User: The target is a membrane-bound inhibitor of C-type lysozyme from Hyphomicrobiales, and the binder is an 87-residue minibinder.
Target sequence: MTKTLCRTTSGLLAGALLIAAGPAFADATAHYTCKNGLTFVAAFTTTPGSVALAFADGRKVTLPQAVSADGGRYVKGKTEFWIKGQGGTLTRAGKTTNCQASN
Starting design: NNGVVDEEAVRRVLERTIRVLRELAREFGLSEEEAEEWIREFMRKALSKKKTRRKLEANPNDELEVTQFVSGMRLQFKYFIKRKLAQ

A model of the two together, with the target as the first chain:
């Protein structure tokens, strides 16, 4: 383990963090497209666990993480976002749609 | 994935998880010694579950999956702390 490895790691991390971190302090982001035609960007955080959803029409909502037996579950009021792998569901006002994360 | 586990990546995820749990323990006012004891107990119980181990091992390099794992473990530990304090 030499000084060369530290230089390479620092360069890659700096580049990736700038692109991934943008103006939001998200640990991960994903774009979702839903069967009802809805699209949004989801920005996930860990401390605390939450997701911020930014919809194409400019609306934004932040959902805290809730306990889930399977997958990731984020809920506030009548809005629930559940994900597992590349798939998920979004429920708003009692209506649920299936969504897919894009590459 | 099934037959090949990236053990170094798994270790990095566990290390990140433990750091996050330490921060949460401090927020609840646990001493450093209490935090380490409670984290050890919590992690032993959590990793005894096959489903938790499989989730951790399946995608340890996928940032979305890792983020969800870490934040999920943090939430579970929060309830663990609350239960212990309620006794």
């Amino acid at each position: 383990m030499t000084k060369t490895l530290c230089r390479t790691t620092s360069g890659l991390l700096a580049g990736a963090l700038l692109i991934a971190a943008g103006p939001a302090f998200a640990d991960a982001t994903a774009h979702y497209t839903c069967k009802n035609g809805l699209t949004f960007v989801a920005a996930f955080t860990t401390t605390p666990g939450s997701v911020a959803l930014a919809f194409a029409d400019g609306r934004k909502v932040t959902l805290p993480q809730a306990v889930s037996a399977d997958g990731g579950r984020y809920v506030k009021g009548k809005t629930e976002f559940w994900i597992k792998g590349q798939g998920g569901t979004l429920t708003r006002a009692g209506k649920t749609t299936n969504c897919q994360a894009s590459n | 994935n099934n037959g090949v586990v990236d053990e170094e990546a798994v270790r990095r995820v566990l290390e990140r998880t433990i750091r996050v749990l330490r921060e949460l323990a401090r927020e609840f006012g646990l001493s450093e010694e209490e935090a380490e004891e409670w984290i050890r107990e919590f992690m032993r119980k959590a990793l005894s579950k096959k489903k938790t181990r499989r989730k951790l091992e399946a995608n340890p390099n996928d940032e979305l999956e890792v983020t969800q794992f870490v934040s999920g473990m943090r939430l579970q530990f929060k309830y663990f702390i609350k239960r212990k304090l309620a006794q």
How does the binder sit?

Reply: Mostly on its helix 4. Binder L64, T67 and Q68 cover target strand residues, including A28, F44 and I83, while V70, S71, R74, L75 and Y79 meet the target's T46–P48 and Q65–V67 loops. From helix 1, R16 forms a salt bridge with target D27 and V20 touches target T47. From helix 3, K51 pairs with target D70. All structures and binding effects here are computed, not measured.

User: What does G72L do in the first trial?

Reply: It is predicted to weaken binding. On helix 4, glycine only grazes target Q65, and leucine adds just a brush with target S68. Binder L64 and T67 lose touch with target A28 and D27 respectively, so leucine may unsettle the helix for little return.

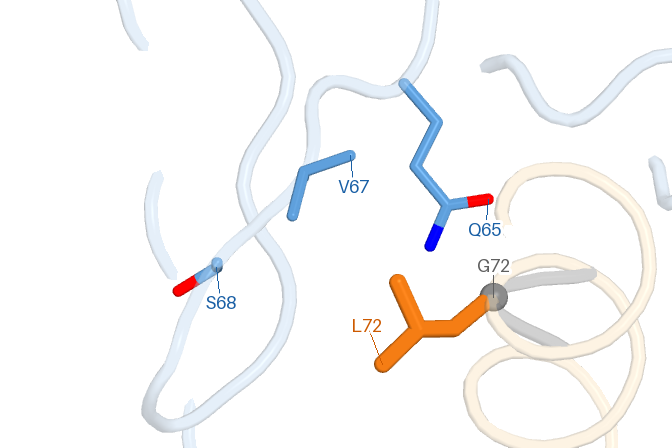
G72L near target Q65, V67 and S68, with the old binder laid onto the new pose; old side chains are gray, new ones orange and target residues blue. Each close-up shows one of several predicted models, with close polar atoms joined by dashes; the discussion ignores those that don't recur across predictions.

User: And T67I with S71A?

Reply: Predicted binding is much weaker, and no reliable pose emerges. Binder T67 lies against target D27, A28, F44 and T46, while S71 touches target T46 and hydrogen-bonds to target Q65. Both hydroxyls go at once, so neither mutation can be singled out.

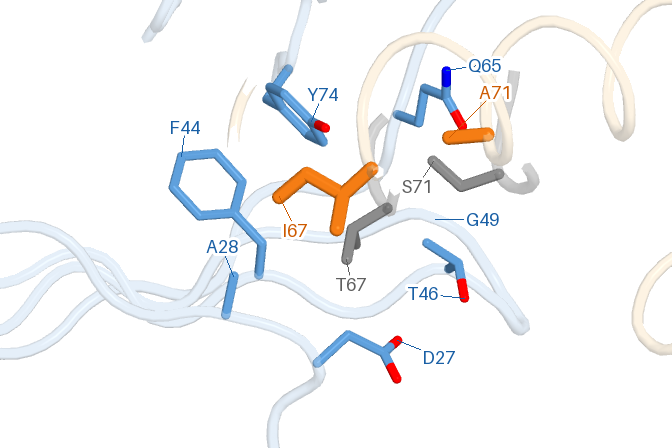
T67I and S71A among target A28, F44, T46 and Q65.

User: What about K51E with E65P?

Reply: Predicted affinity is far lower, with the binder's placement uncertain. Glutamate puts a negative charge where K51 pairs with target D70 and bonds to the target A69 backbone. Binder E65 only skims target G85, but proline could distort helix 4. Either might be responsible.

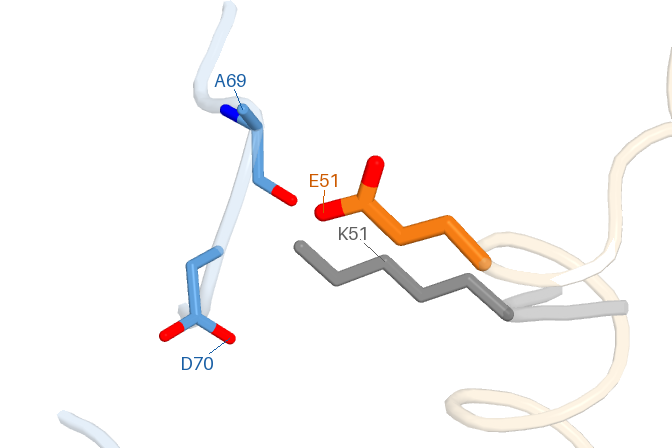
K51E beside target A69 and D70.

User: How does G72D fare?

Reply: It is predicted to strengthen binding and becomes the current lead. Aspartate, like glycine, only grazes target Q65, and binder T67 loses contact with target F44, so the contacts don't explain the gain. Given the leucine result, this position may prefer a small polar side chain.

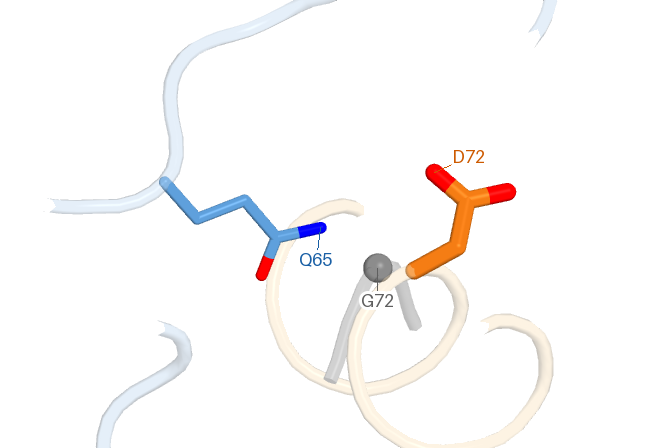
G72D next to target Q65.

User: What happens with R16K and S71D?

Reply: The pair is predicted to weaken binding sharply and leaves no dependable pose. Lysine keeps the charge that R16 offers target D27, though with less reach. Aspartate brings a charge to where S71 sits snugly against target T46, which may be costly, but the effects aren't separated.

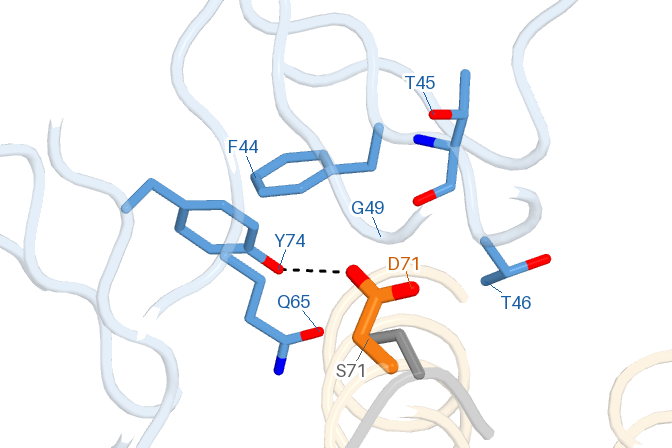
S71D among target F44, T46, Q65 and Y74.

User: And K55A with E63P?

Reply: Predicted binding is stronger, so both join G72D in the current lead. Position 55, on helix 3, has no steady target contact either way. E63 rests on target D27 and A28, whereas proline just brushes A28. Binder D62 gains a hydrogen bond to target Q86, and L64 and E65 settle against target A30 and G85, though S71 leaves target T46. Proline may suit the start of helix 4, and it removes an acid near target D27, but K55A could also contribute.

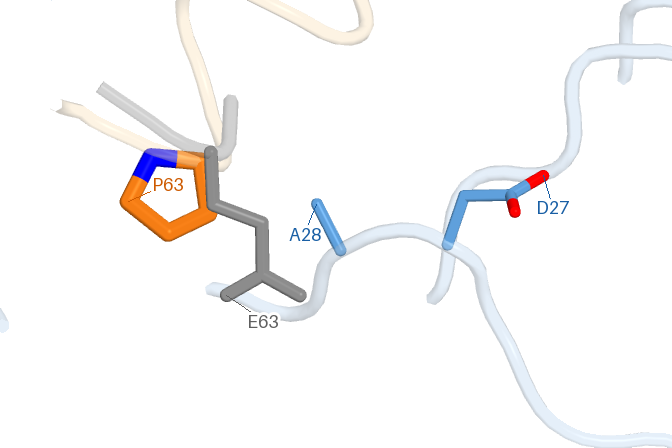
E63P beside target D27 and A28.

User: What does R16L do?

Reply: Predicted affinity is essentially unchanged, and the current lead stays. Leucine trades the salt bridge to target D27 for nonpolar contact with target F25 and A26. Binder T67 shifts from target A28 to A26 and F44. The new contacts apparently offset the lost bridge.

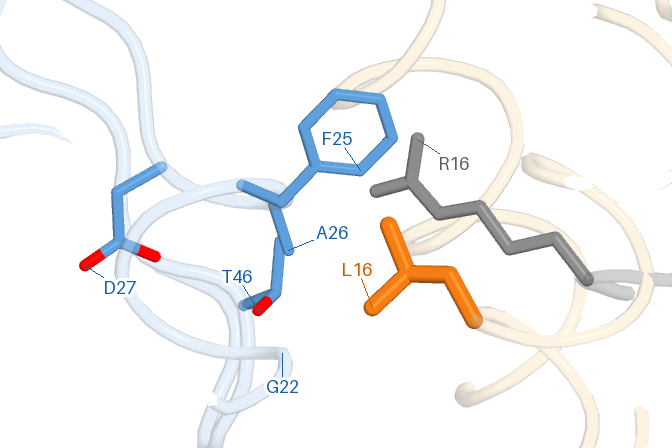
R16L near target F25, A26 and D27.

User: And L64A?

Reply: Predicted binding is far weaker. Leucine spans target A30 and F44, while alanine reaches only F44. Some contacts form elsewhere, but the salt bridges to target D27 and D70 disappear, as does binder E65's bond to target Q86. Leucine's bulk probably seats the helix on this hydrophobic patch.

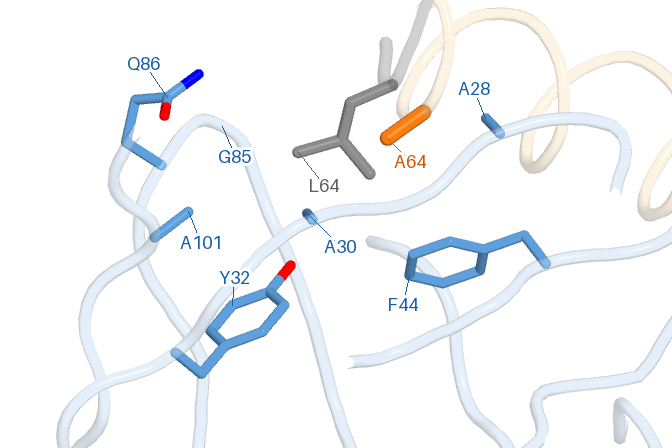
L64A facing target A30, Y32 and F44.

User: What about R16M with L75A?

Reply: Together they are predicted to weaken binding greatly, and the pose is unresolved. Methionine cannot form a salt bridge with target D27, and alanine removes most of the side chain lying on target Q65 and V67. Since R16L is tolerated, L75A is the likelier cause, though it isn't tested alone.

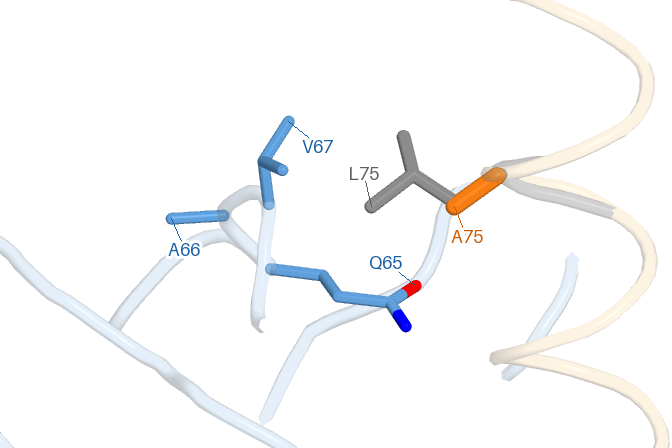
L75A by target Q65, A66 and V67, with the variant laid onto the earlier design's pose.

User: How does T67M do?

Reply: Predicted affinity is higher, and the mutation is carried into the current lead. Threonine by now touches only target A28. Methionine reaches A28, F44 and T46, and binder S71 regains target T46. A long, flexible, nonpolar side chain seems to fill this space better.

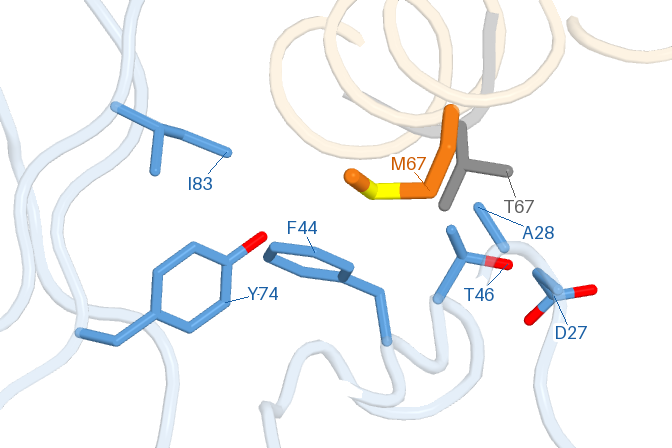
T67M among target A28, F44 and T46.

User: And D62N with L64M?

Reply: Predicted binding is much weaker. In the loop before helix 4, asparagine loses D62's hydrogen bond to target Q86. Methionine keeps target F44 but swaps A30 for A28. Binder R74 picks up target P48, yet E65 and Q68 lose their hold on the target's G85–Q86 loop. Either mutation might loosen that end of the helix.

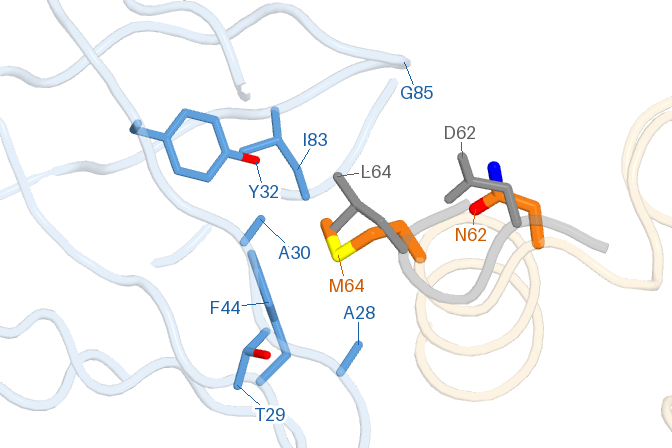
D62N and L64M near target A28, A30, F44 and G85.

User: What does E23P do?

Reply: Predicted binding stays about level, so it isn't kept. On helix 1, E23 only skims target T47, and proline makes no lasting contact. Binder R74 loses its bond to the target T46 backbone without evident cost. Position 23 appears peripheral.

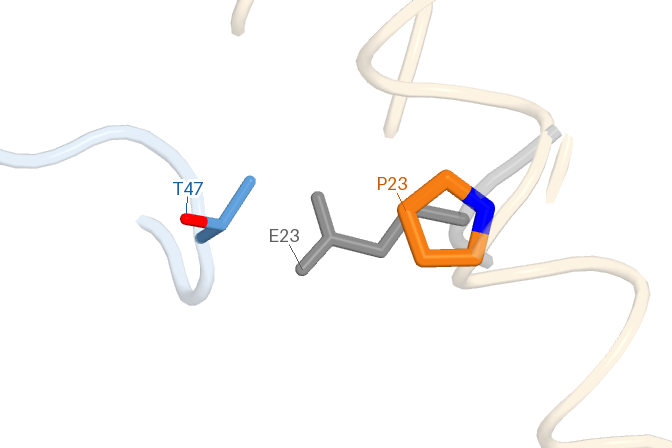
E23P near target T47.

User: What about R74Y with L75R?

Reply: They are predicted to weaken binding substantially. Tyrosine lies on target T47 and P48 but lacks arginine's bond to the target T46 backbone. Arginine at 75 gives up leucine's contact with target Q65 and just grazes target S68, while binder S71's backbone bond to Q65 goes too. Both loop contacts change, so the cause is ambiguous.

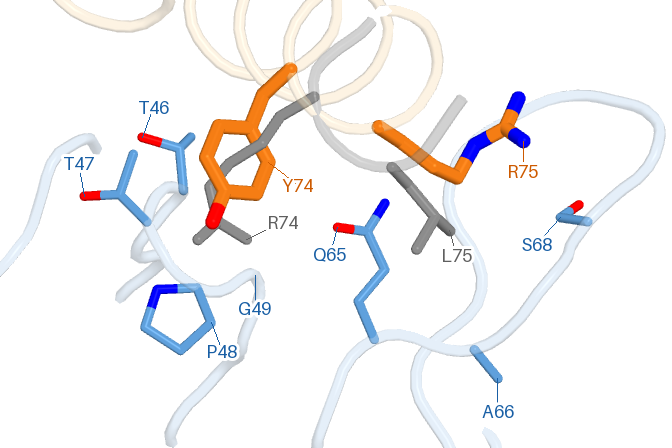
R74Y and L75R by target T46, T47, P48, Q65 and S68.

User: And P63A with R74K?

Reply: Predicted affinity is lower. Alanine brushes target A28 just as proline does. Lysine keeps the bond to the target T46 backbone and hydrogen-bonds to T47 where arginine rests against it, while binder S71 leaves T46. Losing proline's rigidity or arginine's broad tip could each matter.

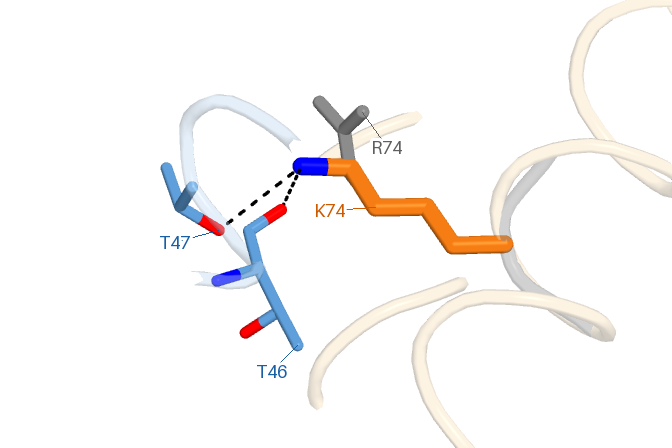
R74K beside target T46 and T47, with the old binder laid onto the new pose.

User: What does R74L do alone?

Reply: It is predicted to weaken binding. Leucine cannot bond to the target T46 backbone and only skims T46 and T47, and binder S71 again leaves T46. Arginine's reach and polar tip together probably suit this threonine loop.

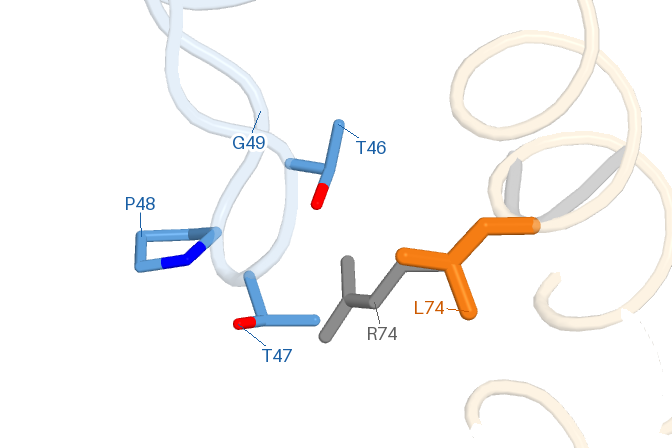
R74L beside the target's T46–G49 loop.

User: How about Q68F?

Reply: Predicted binding is far weaker, with no trustworthy pose. Binder Q68 lies against target I83 and hydrogen-bonds to the target G85 backbone. Phenylalanine cannot make that bond, and its ring may be too bulky here.

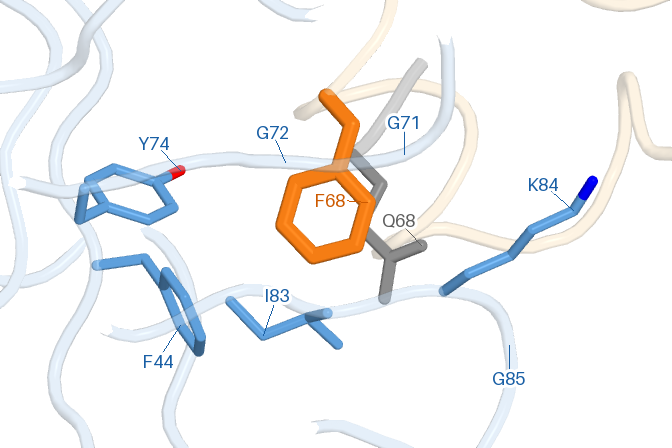
Q68F among target Y74, I83 and G85.

User: And M67F?

Reply: Predicted affinity is lower. The ring keeps target A28, F44 and T46 and adds D27 and T45. Binder V20 and R74 gain contact with target T46, but R16 loses its bridge to D27, S71 leaves T46 and R74 leaves T47. The rigid ring may displace neighbours that methionine accommodates.

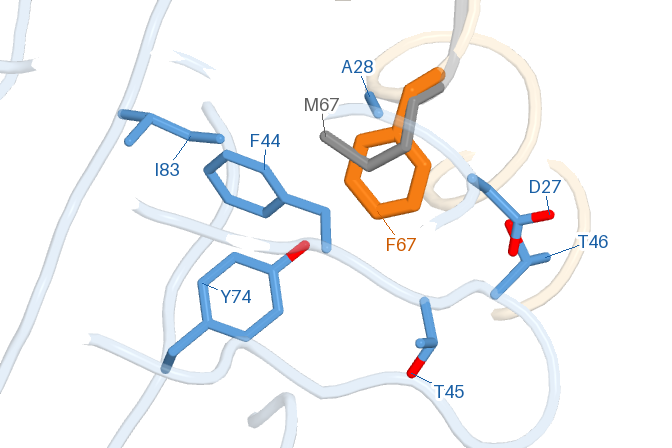
M67F among target D27, A28, F44, T45 and T46.

User: What does Y79F do?

Reply: It makes no appreciable difference to predicted binding, and the current lead stands. Both rings rest on target V67 from helix 4, suggesting the hydroxyl adds little.

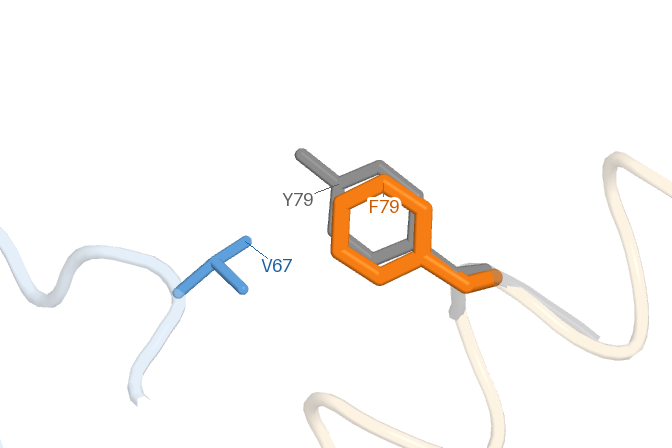
Y79F against target V67.

User: And K51E with E65G?

Reply: The combination is predicted to weaken binding severely. Neither new residue holds a target contact, so K51's bridge to target D70 and E65's contacts with target G85 and Q86 vanish. Binder L64 also leaves target A30, and R74 loses its bond to target T46. Charge repulsion and a floppier helix are both plausible, as K51E is never tested alone.

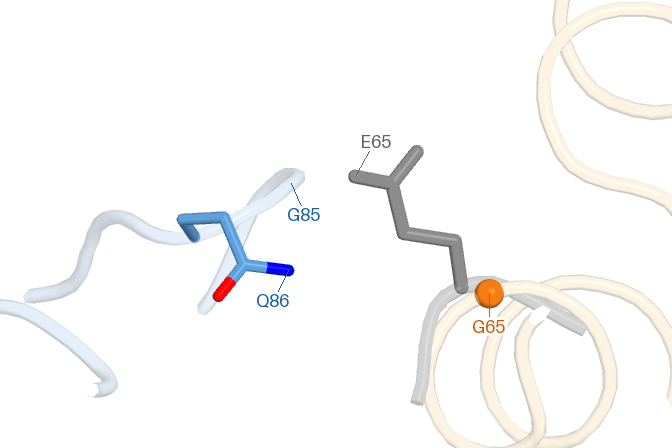
E65G beside target G85 and Q86.

User: Which design is best overall?

Reply: The one carrying K55A, E63P, T67M and G72D. Its predicted binding is far stronger than the starting design's, and its interface is modelled with confidence.
Final design: NNGVVDEEAVRRVLERTIRVLRELAREFGLSEEEAEEWIREFMRKALSKKKTRRALEANPNDPLEVMQFVSDMRLQFKYFIKRKLAQ

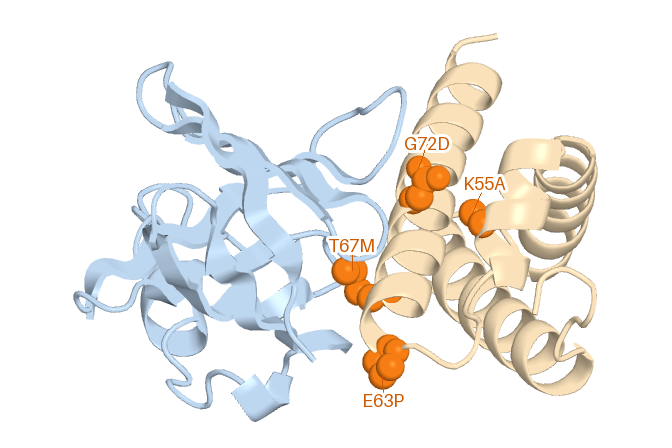
The whole final complex, with the target pale blue, the binder pale orange and side chains that differ from the start as orange spheres.

User: What does this target want from a binder?

Reply: The predictions favor a helix with well-fitted nonpolar side chains over target A28, A30 and F44: leucine at binder position 64 and flexible methionine at 67. Around these, they favor glutamine at 68 for target I83 and G85, arginine at 74 for target T46 and T47, and aspartate at 72, whose role is unclear.

Evidence from paired mutations is less certain, but supports keeping binder K51 opposite target D70, D62 and E65 by target Q86, small S71 against target T46, L75 on target Q65, and P63 together with A55. Binder positions 16, 23 and 79 tolerate some change.

The predictions argue against shrinking binder L64, placing phenylalanine at 67 or 68, and using leucine at 72 or 74. Reversing the charge at 51 and putting proline or glycine at 65 also look risky, though these only appear in combination.